Mutating a minibinder against a putative AraC family transcriptional regulator

The target was a putative bacterial AraC family transcriptional regulator, possibly just one domain of it: MRDEKRLALLMGLLKDETQAQRAGKAFMLARVTELLFIEAIRSGNALITPGLVRGLEDPRIAQALRLIHQDPARRWTVKSLANGCALSRSTLFERFTEMIGITPMAYLLAWRMALAKQMLCHTGITIAAVAERIGYGSASAFSVAFTRYVGTSPGKYAQQCAGVNNGGGALSTAY

The starting design was a helical minibinder of 71 residues: SSKEVYDIIGNALFMFPAKLFPQNYSKEQLKQVDKAYKKIENIIKNSKDDSIKLLAKIALETYERFVKIFQ

Computed backbone of the complex, before any changes:
């Protein structure tokens, strides 16, 4: 089970509680919004799409998101994603872009880069290991793509993540 | 509609954490977060549904609390 299903369940609970008149409503809404906030922190860069919640409520688009999230390393194409959703290539492309606000392949790239950023902040992981985990054929190919997308090399990003984390309690340098 | 309002609030809750880690996002991405914030403020100001206003207020309060925790 993936983050998108958890987010959809939490949104459903939020909606149900907002519409209900039950004891502890404000307290419950506060707890559910806190859980959503934490899940959003854990999800990384994919959260900066204007239609993500709308897309999760469409069963075919939610399936496309689930496929990407469950296996980001797979050599996805618009065609293979469309097959997984029982859609044509053009219908998936158009529907996904309309609902999510970016193309399916742009979303995959954003998701891969969000995962890469998280992995690079862990001690002991190599650039080659990150590349493999997110579906790049080599450390070199990953490094080019990461630098183009993020604006700094993976090595420099990992170093900066270590520097930023010294005061924040992340586990990159203080040990 | 009420569905549209829940979409606005949900998208805002997904976007708000980006402000805790602004170094991880482009200026364009952070502008989308600002737009989402303004939409929540508009809901608080203009909604006739007290339950929706409560949810919108809690969303902003949750954001502010997390900013404090992560600073």
């Amino acid at each position: 089970m993936r983050d998108e299903k958890r987010l959809a369940l939490l949104m459903g609970l939020l909606k149900d509680e907002t519409q209900a008149q039950r004891a502890g409503k404000a307290f419950m809404l506060a707890r559910v919004t806190e859980l959503l906030f934490i899940e959003a922190i854990r999800s990384g860069n994919a959260l900066i799409t204007p239609g993500l919640v709308r897309g999760l409520e469409d069963p075919r688009i939610a399936q496309a998101l689930r496929l990407i999230h469950q296996d980001p390393a797979r050599r996805w194409t618009v065609k293979s994603l469309a097959n997984g959703c029982a859609l044509s290539r053009s219908t998936l492309f158009e529907r996904f872009t309309e609902m999510i606000g970016i193309t399916p392949m742009a979303y995959l790239l954003a998701w891969r880069m969000a995962l890469a950023k998280q992995m690079l902040c862990h001690t002991g992981i190599t650039i080659a290991a990150v590349a493999e985990r997110i579906g790049y054929g080599s450390a070199s190919a990953f490094s080019v793509a990461f630098t183009r997308y993020v604006g700094t090399s993976p090595g420099k990003y990992a170093q900066q993540c270590a520097g930023v984390n010294n005061g924040g309690g992340a586990l990159s340098t203080a040990y | 509609s009420s569905k549209e309002v829940y979409d606005i609030i949900g998208n805002a809750l997904f976007m708000f954490p980006a402000k805790l880690f602004p170094q991880n996002y482009s200026k364009e991405q952070l502008k989308q977060v600002d737009k989402a914030y303004k939409k929540i403020e508009n809901i608080i100001k203009n909604s006739k549904d007290d339950s929706i206003k409560l949810l919108a207020k809690i969303a902003l309060e949750t954001y502010e609390r997390f900013v404090k925790i992560f600073q």

The site was mostly helical. On the target, Leu14, Leu29, Phe37, Ala40 and Ile41 offered a nonpolar surface that ran toward a loop carrying Ile48 and Thr49, with charged residues such as Lys15, Lys25, Glu34 and Glu57 around it. The binder met it mainly with its first and third helices. All structures and binding outcomes here were computed, not measured. Each round tested a mutation against the parent sequence, meaning the best design so far.

The first round examined K3A, in the binder's first helix, where Lys3 formed a salt bridge with the target's Glu57. Predicted binding was unaffected. Alanine made no steady contact, so the bridge seemed dispensable, perhaps because water competes well for exposed charges.

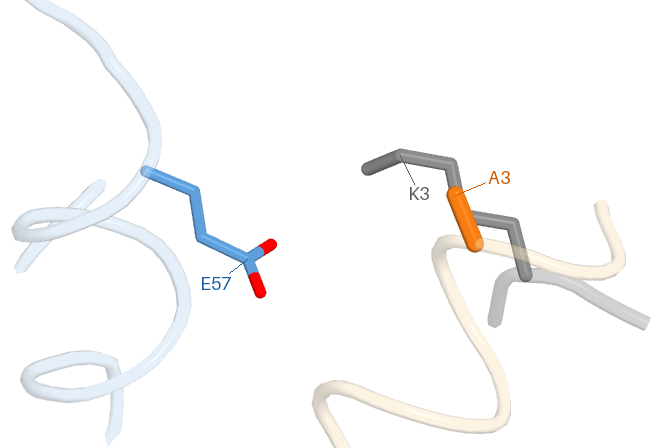
K3A beside the target's Glu57, with the old side chain in gray, the new one in orange and target residues in blue. The close-ups each come from a single predicted structure, whose polar contacts are dashed; only those that persist from model to model count as bonds in the text.

F14Y added a hydroxyl to a first-helix ring that rested on the target's Leu7, Ala40, Leu47 and Leu52. It yielded a predicted binder equivalent to the parent sequence. Tyrosine kept most of that packing and hydrogen-bonded to the target's Ser43, which may only have repaid the cost of taking the hydroxyl out of water.

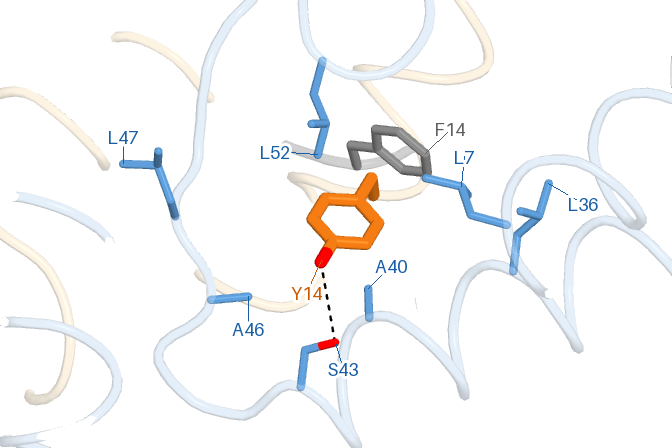
F14Y among target residues including Leu7, Ala40, Ser43 and Leu52.

Y25F removed a hydroxyl from the binder's loop, where Tyr25 lay against the target's Asn45 and Ile48. Modelled binding moved in neither direction. Phenylalanine kept both contacts and added the target's Ala46, suggesting that the ring did the work.

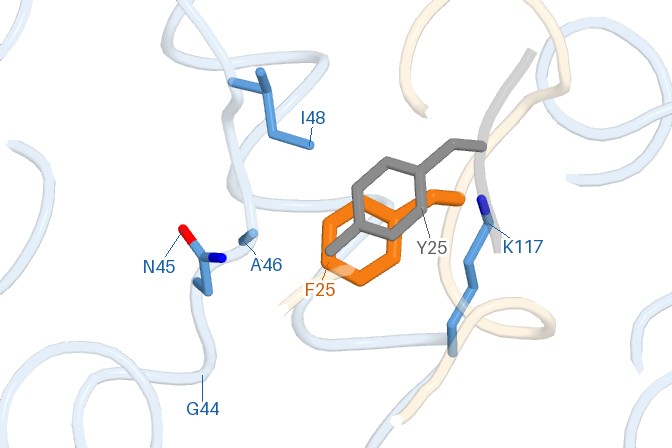
Y25F with the target's Asn45, Ala46 and Ile48.

M15K put a charge in the first helix, where methionine packed against the target's Ile48 and Thr49. The variant reduced predicted binding relative to the parent sequence. Lysine found no steady partner, the pose shifted, and the binder's Asn11 lost its hydrogen bonds to the target backbone. A charged tip was probably a poor substitute for a nonpolar one beside isoleucine.

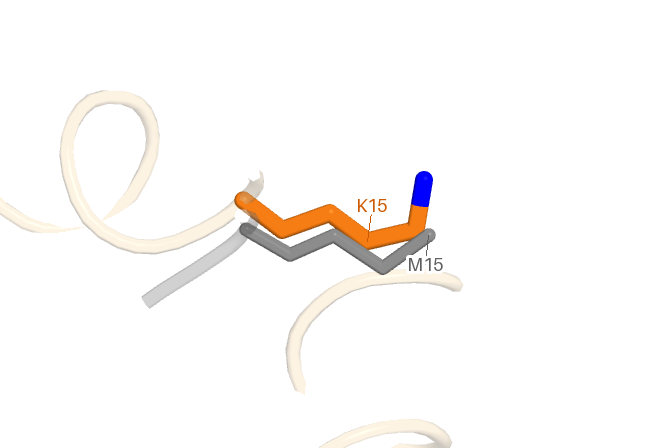
M15K, with the old binder laid onto the new pose and no target residue near enough to draw.

The next round looked at T62W in the third helix. Thr62 hydrogen-bonded to the target's Thr33 and touched Glu34 and Phe37. Predicted binding was diminished. Tryptophan still reached Glu34 and Phe37, but the hydrogen bond was gone and the binder shifted, altering contacts as far away as its first helix. The large ring likely did not fit a space suited to threonine.

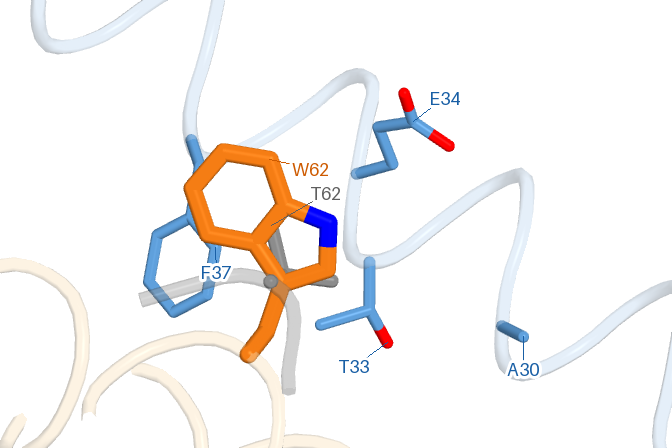
T62W with the target's Ala30, Thr33, Glu34 and Phe37.

I58N changed a third-helix isoleucine nestled against the target's Ala26, Leu29, Ala30 and Thr33. It gave what was predicted to be a looser binder. The complex could not be modelled with confidence, so there were no new contacts to interpret. Plausibly, a polar amide was unwelcome on this largely nonpolar patch.

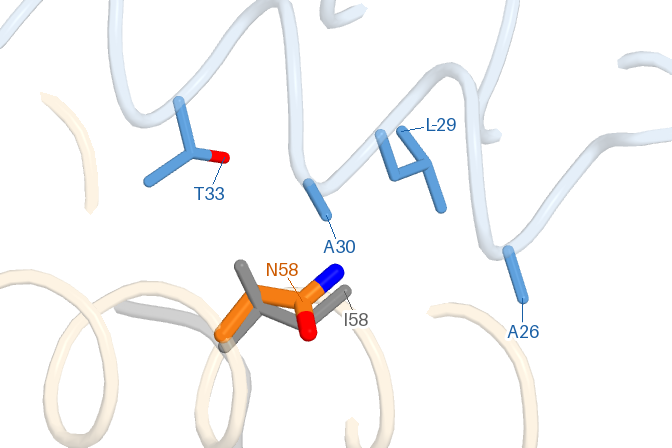
I58N with the target's Ala26, Leu29, Ala30 and Thr33.

Q29N shortened a second-helix side chain that only grazed the target's Ile48 and Tyr149. The computed trend in binding was flat. Asparagine settled against Ile48, apparently too peripheral a contact to matter.

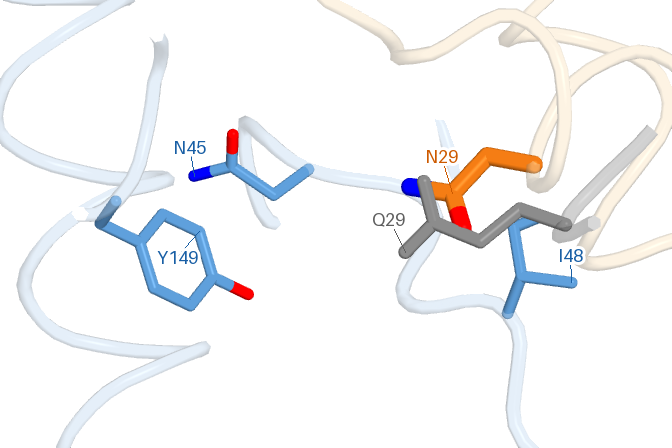
Q29N near the target's Asn45, Ile48 and Tyr149.

K3M returned to the lysine paired with the target's Glu57, keeping a long side chain but dropping the charge. It did essentially nothing to predicted binding. Methionine merely brushed the target's Lys15, consistent with the alanine result.

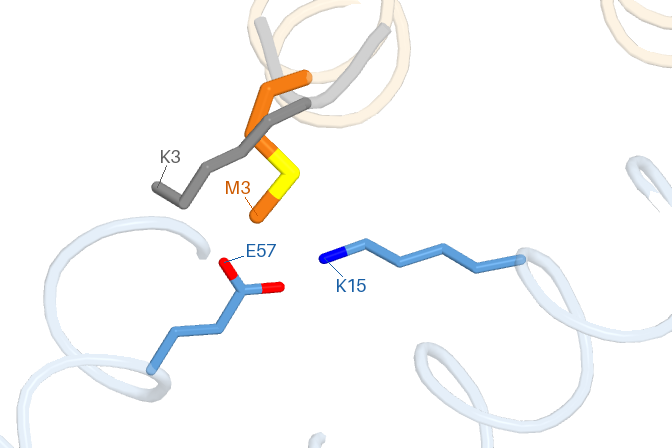
K3M with the target's Lys15 and Glu57.

K3E then reversed the charge in that same bridge to the target's Glu57. Binding was again predicted to be unaffected. Glutamate paired with the target's Lys15 while sitting near the like charge of Glu57. With positive, neutral and negative residues all comparable, binder position 3 appeared to contribute little.

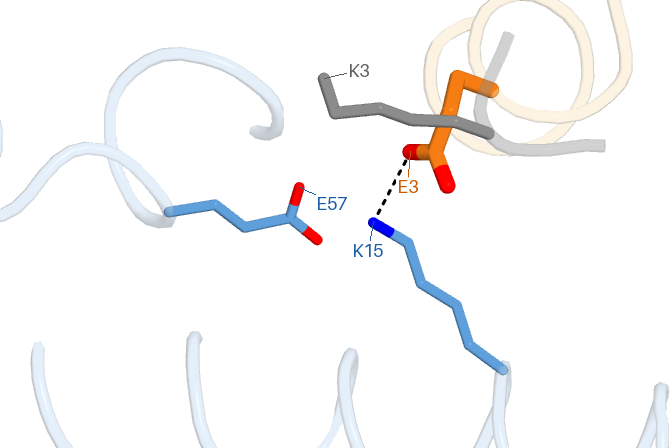
K3E with the target's Lys15 and Glu57.

D7E lengthened a first-helix acid that sat close to another acid, the target's Glu57. The result was a binder modelled as on par with the parent sequence. Glutamate reached the target's Arg54 and formed a salt bridge, but remained near Glu57, so attraction and repulsion may have offset each other.

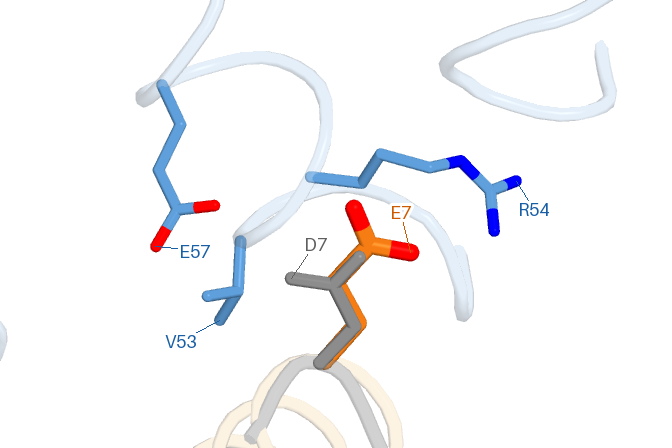
D7E with the target's Val53, Arg54 and Glu57.

N11L replaced a first-helix asparagine that hydrogen-bonded to the backbone of the target's Pro50 and Val53 and packed against Val53. Predicted binding went sharply upward, and this variant became the parent sequence. Leucine packed on Pro50 and the pose shifted. The binder's Ser2 now touched the target's Lys15 and hydrogen-bonded to Glu57, while binder Val5 met target Thr18. The binder's Asp7 also left the vicinity of Glu57.

Leucine favors helices more than asparagine does and suits proline's nonpolar ring. Giving up the hydrogen bonds may also have freed the helix to seat itself better, so the gain probably reflected more than one new contact.

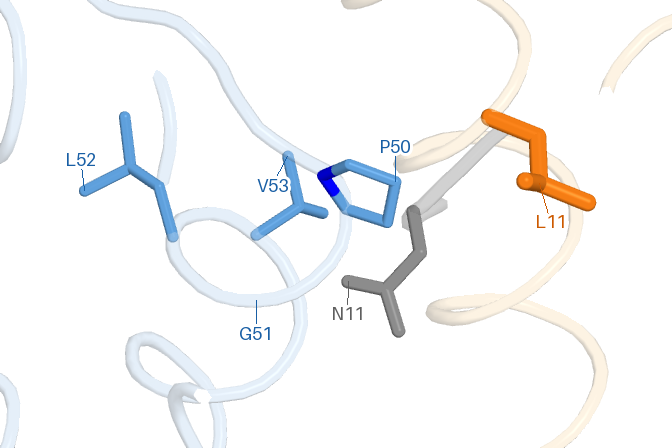
N11L with the target's Pro50, Gly51, Leu52 and Val53.

S51N altered a third-helix serine that touched the target's Thr18 and hydrogen-bonded to its backbone and to Lys25. Relative to the new parent sequence, it left predicted binding essentially unchanged. Asparagine kept those interactions and added a hydrogen bond to the target's Gln21, while the binder's Leu54 and Ile58 lost some packing. Either small polar residue seemed adequate.

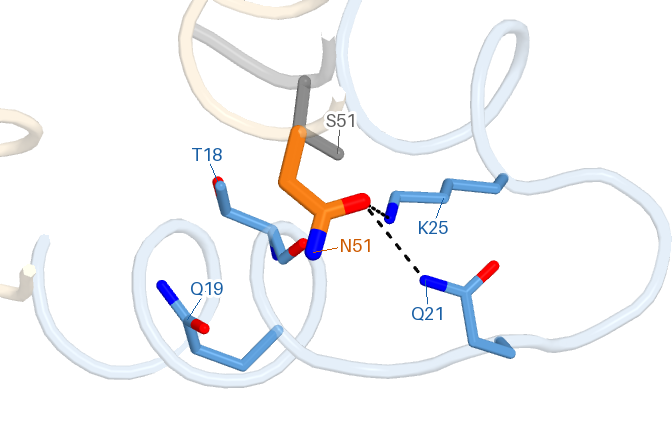
S51N with the target's Thr18, Gln19, Gln21 and Lys25.

F16Y was examined next, at a first-helix ring lying on the target's Phe37 and Ile41. Expected binding was unaffected. Tyrosine held both contacts, and its hydroxyl found no target partner. The binder's Phe66 and Phe70 lost some packing, with no evident cost.

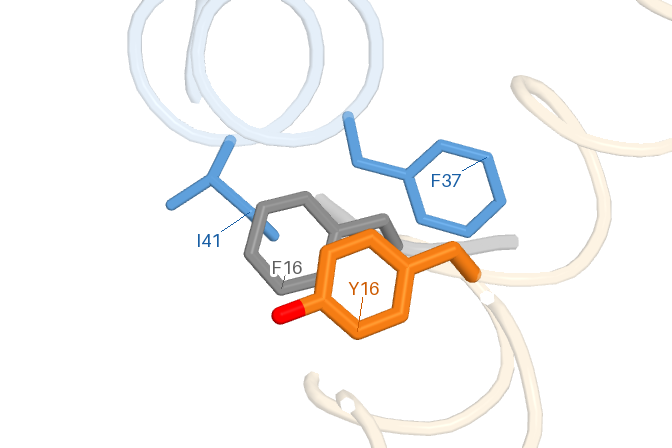
F16Y with the target's Phe37 and Ile41.

F21P placed a rigid residue in the binder's loop, where phenylalanine had no steady hold on the target. It produced a predicted equal of the parent sequence. Proline made no steady contact either, and although some first-helix contacts were exchanged, the loop seemed to tolerate the restriction.

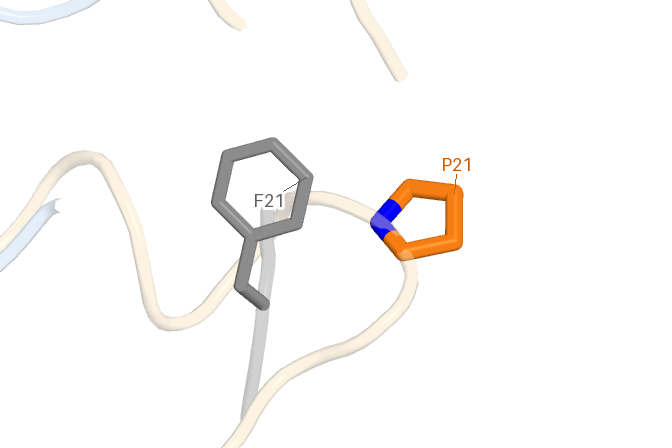
F21P, with the old binder laid onto the new pose and no target residue close enough to show.

P17I swapped out a first-helix proline that now packed only on the target's Ala40. The direction of predicted binding was upward, and the mutation joined N11L in the parent sequence. Isoleucine reached the target's Ala40, Ile41 and Ile48, and the binder's Tyr25 gained a hydrogen bond to the Ile48 backbone. The branched side chain likely filled this nonpolar patch better, and restoring the backbone NH that proline lacks may have steadied the helix.

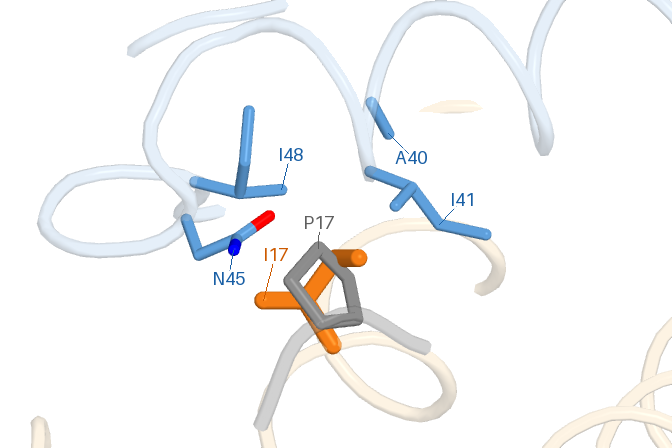
P17I with the target's Ala40, Ile41, Asn45 and Ile48.

L55F enlarged a third-helix leucine resting on the target's Leu14. Compared with the parent sequence, it reduced modelled binding. Phenylalanine touched both Leu14 and Leu29 of the target, but first-helix contacts rearranged, and the binder lost its Ser2 hydrogen bond to Glu57 and its Leu13 packing on Ala40. The ring may have crowded a spot that leucine already filled.

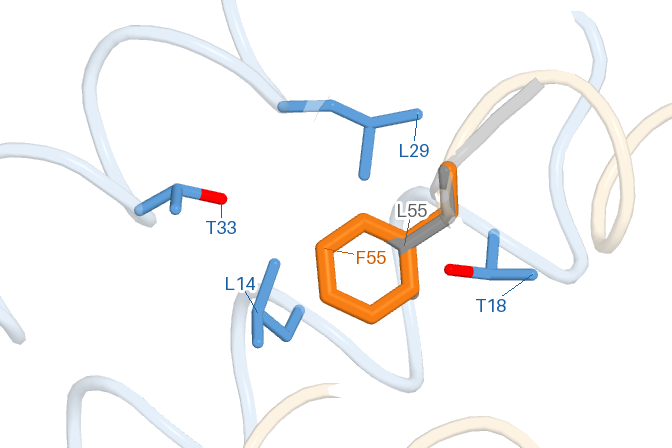
L55F with the target's Leu14, Thr18, Leu29 and Thr33.

I9L reshaped a first-helix side chain packed against the target's Met11 and Leu14. Predicted binding was unaffected. Leucine added the target's Leu36, while packing was lost elsewhere, including that of binder Leu55 on target Leu14. The two isomers looked about equally suitable.

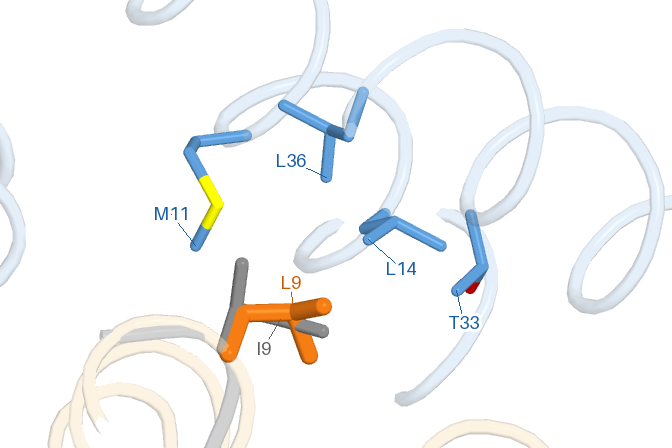
I9L with the target's Met11, Leu14, Thr33 and Leu36.

The best design overall was N11L+P17I, which had a confidently modelled interface and was predicted to bind far better than the starting design.

Its sequence was: SSKEVYDIIGLALFMFIAKLFPQNYSKEQLKQVDKAYKKIENIIKNSKDDSIKLLAKIALETYERFVKIFQ

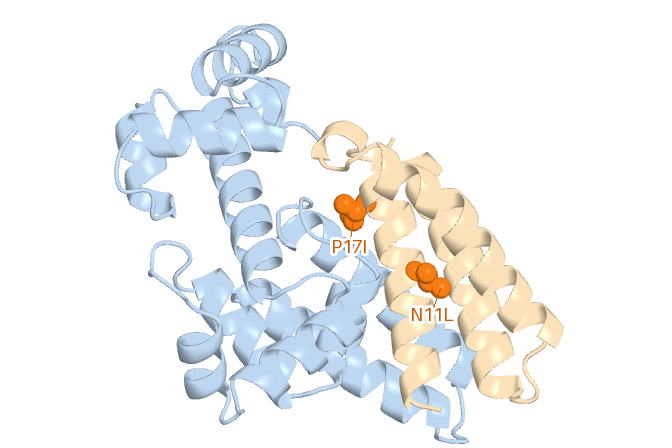
The final complex, with the target in pale blue, the binder in pale orange and the side chains changed from the start as orange spheres.

For this target, the predictions favored well-fitted nonpolar side chains on two binder helices. In the first helix, that meant leucine at 11 against the target's Pro50, isoleucine at 17 against Ala40, Ile41 and Ile48, an aliphatic residue at 9 and an aromatic one at 16. In the third, it meant Leu55 on the target's Leu14, Ile58 on Leu29 and Ala30, a compact Thr62 beside Thr33 and Phe37, and a small polar residue at 51. The binder's Tyr6, Leu13, Phe66 and Phe70 also packed against the target, though they were never mutated.

The predictions disfavored a polar residue at binder position 58, large rings at 55 or 62 and, in the starting pose, lysine at 15. New salt bridges at binder positions 3 and 7 and extra hydrogen bonds at 14 and 51 brought no predicted gain, so the models favored filling the nonpolar surface without crowding it.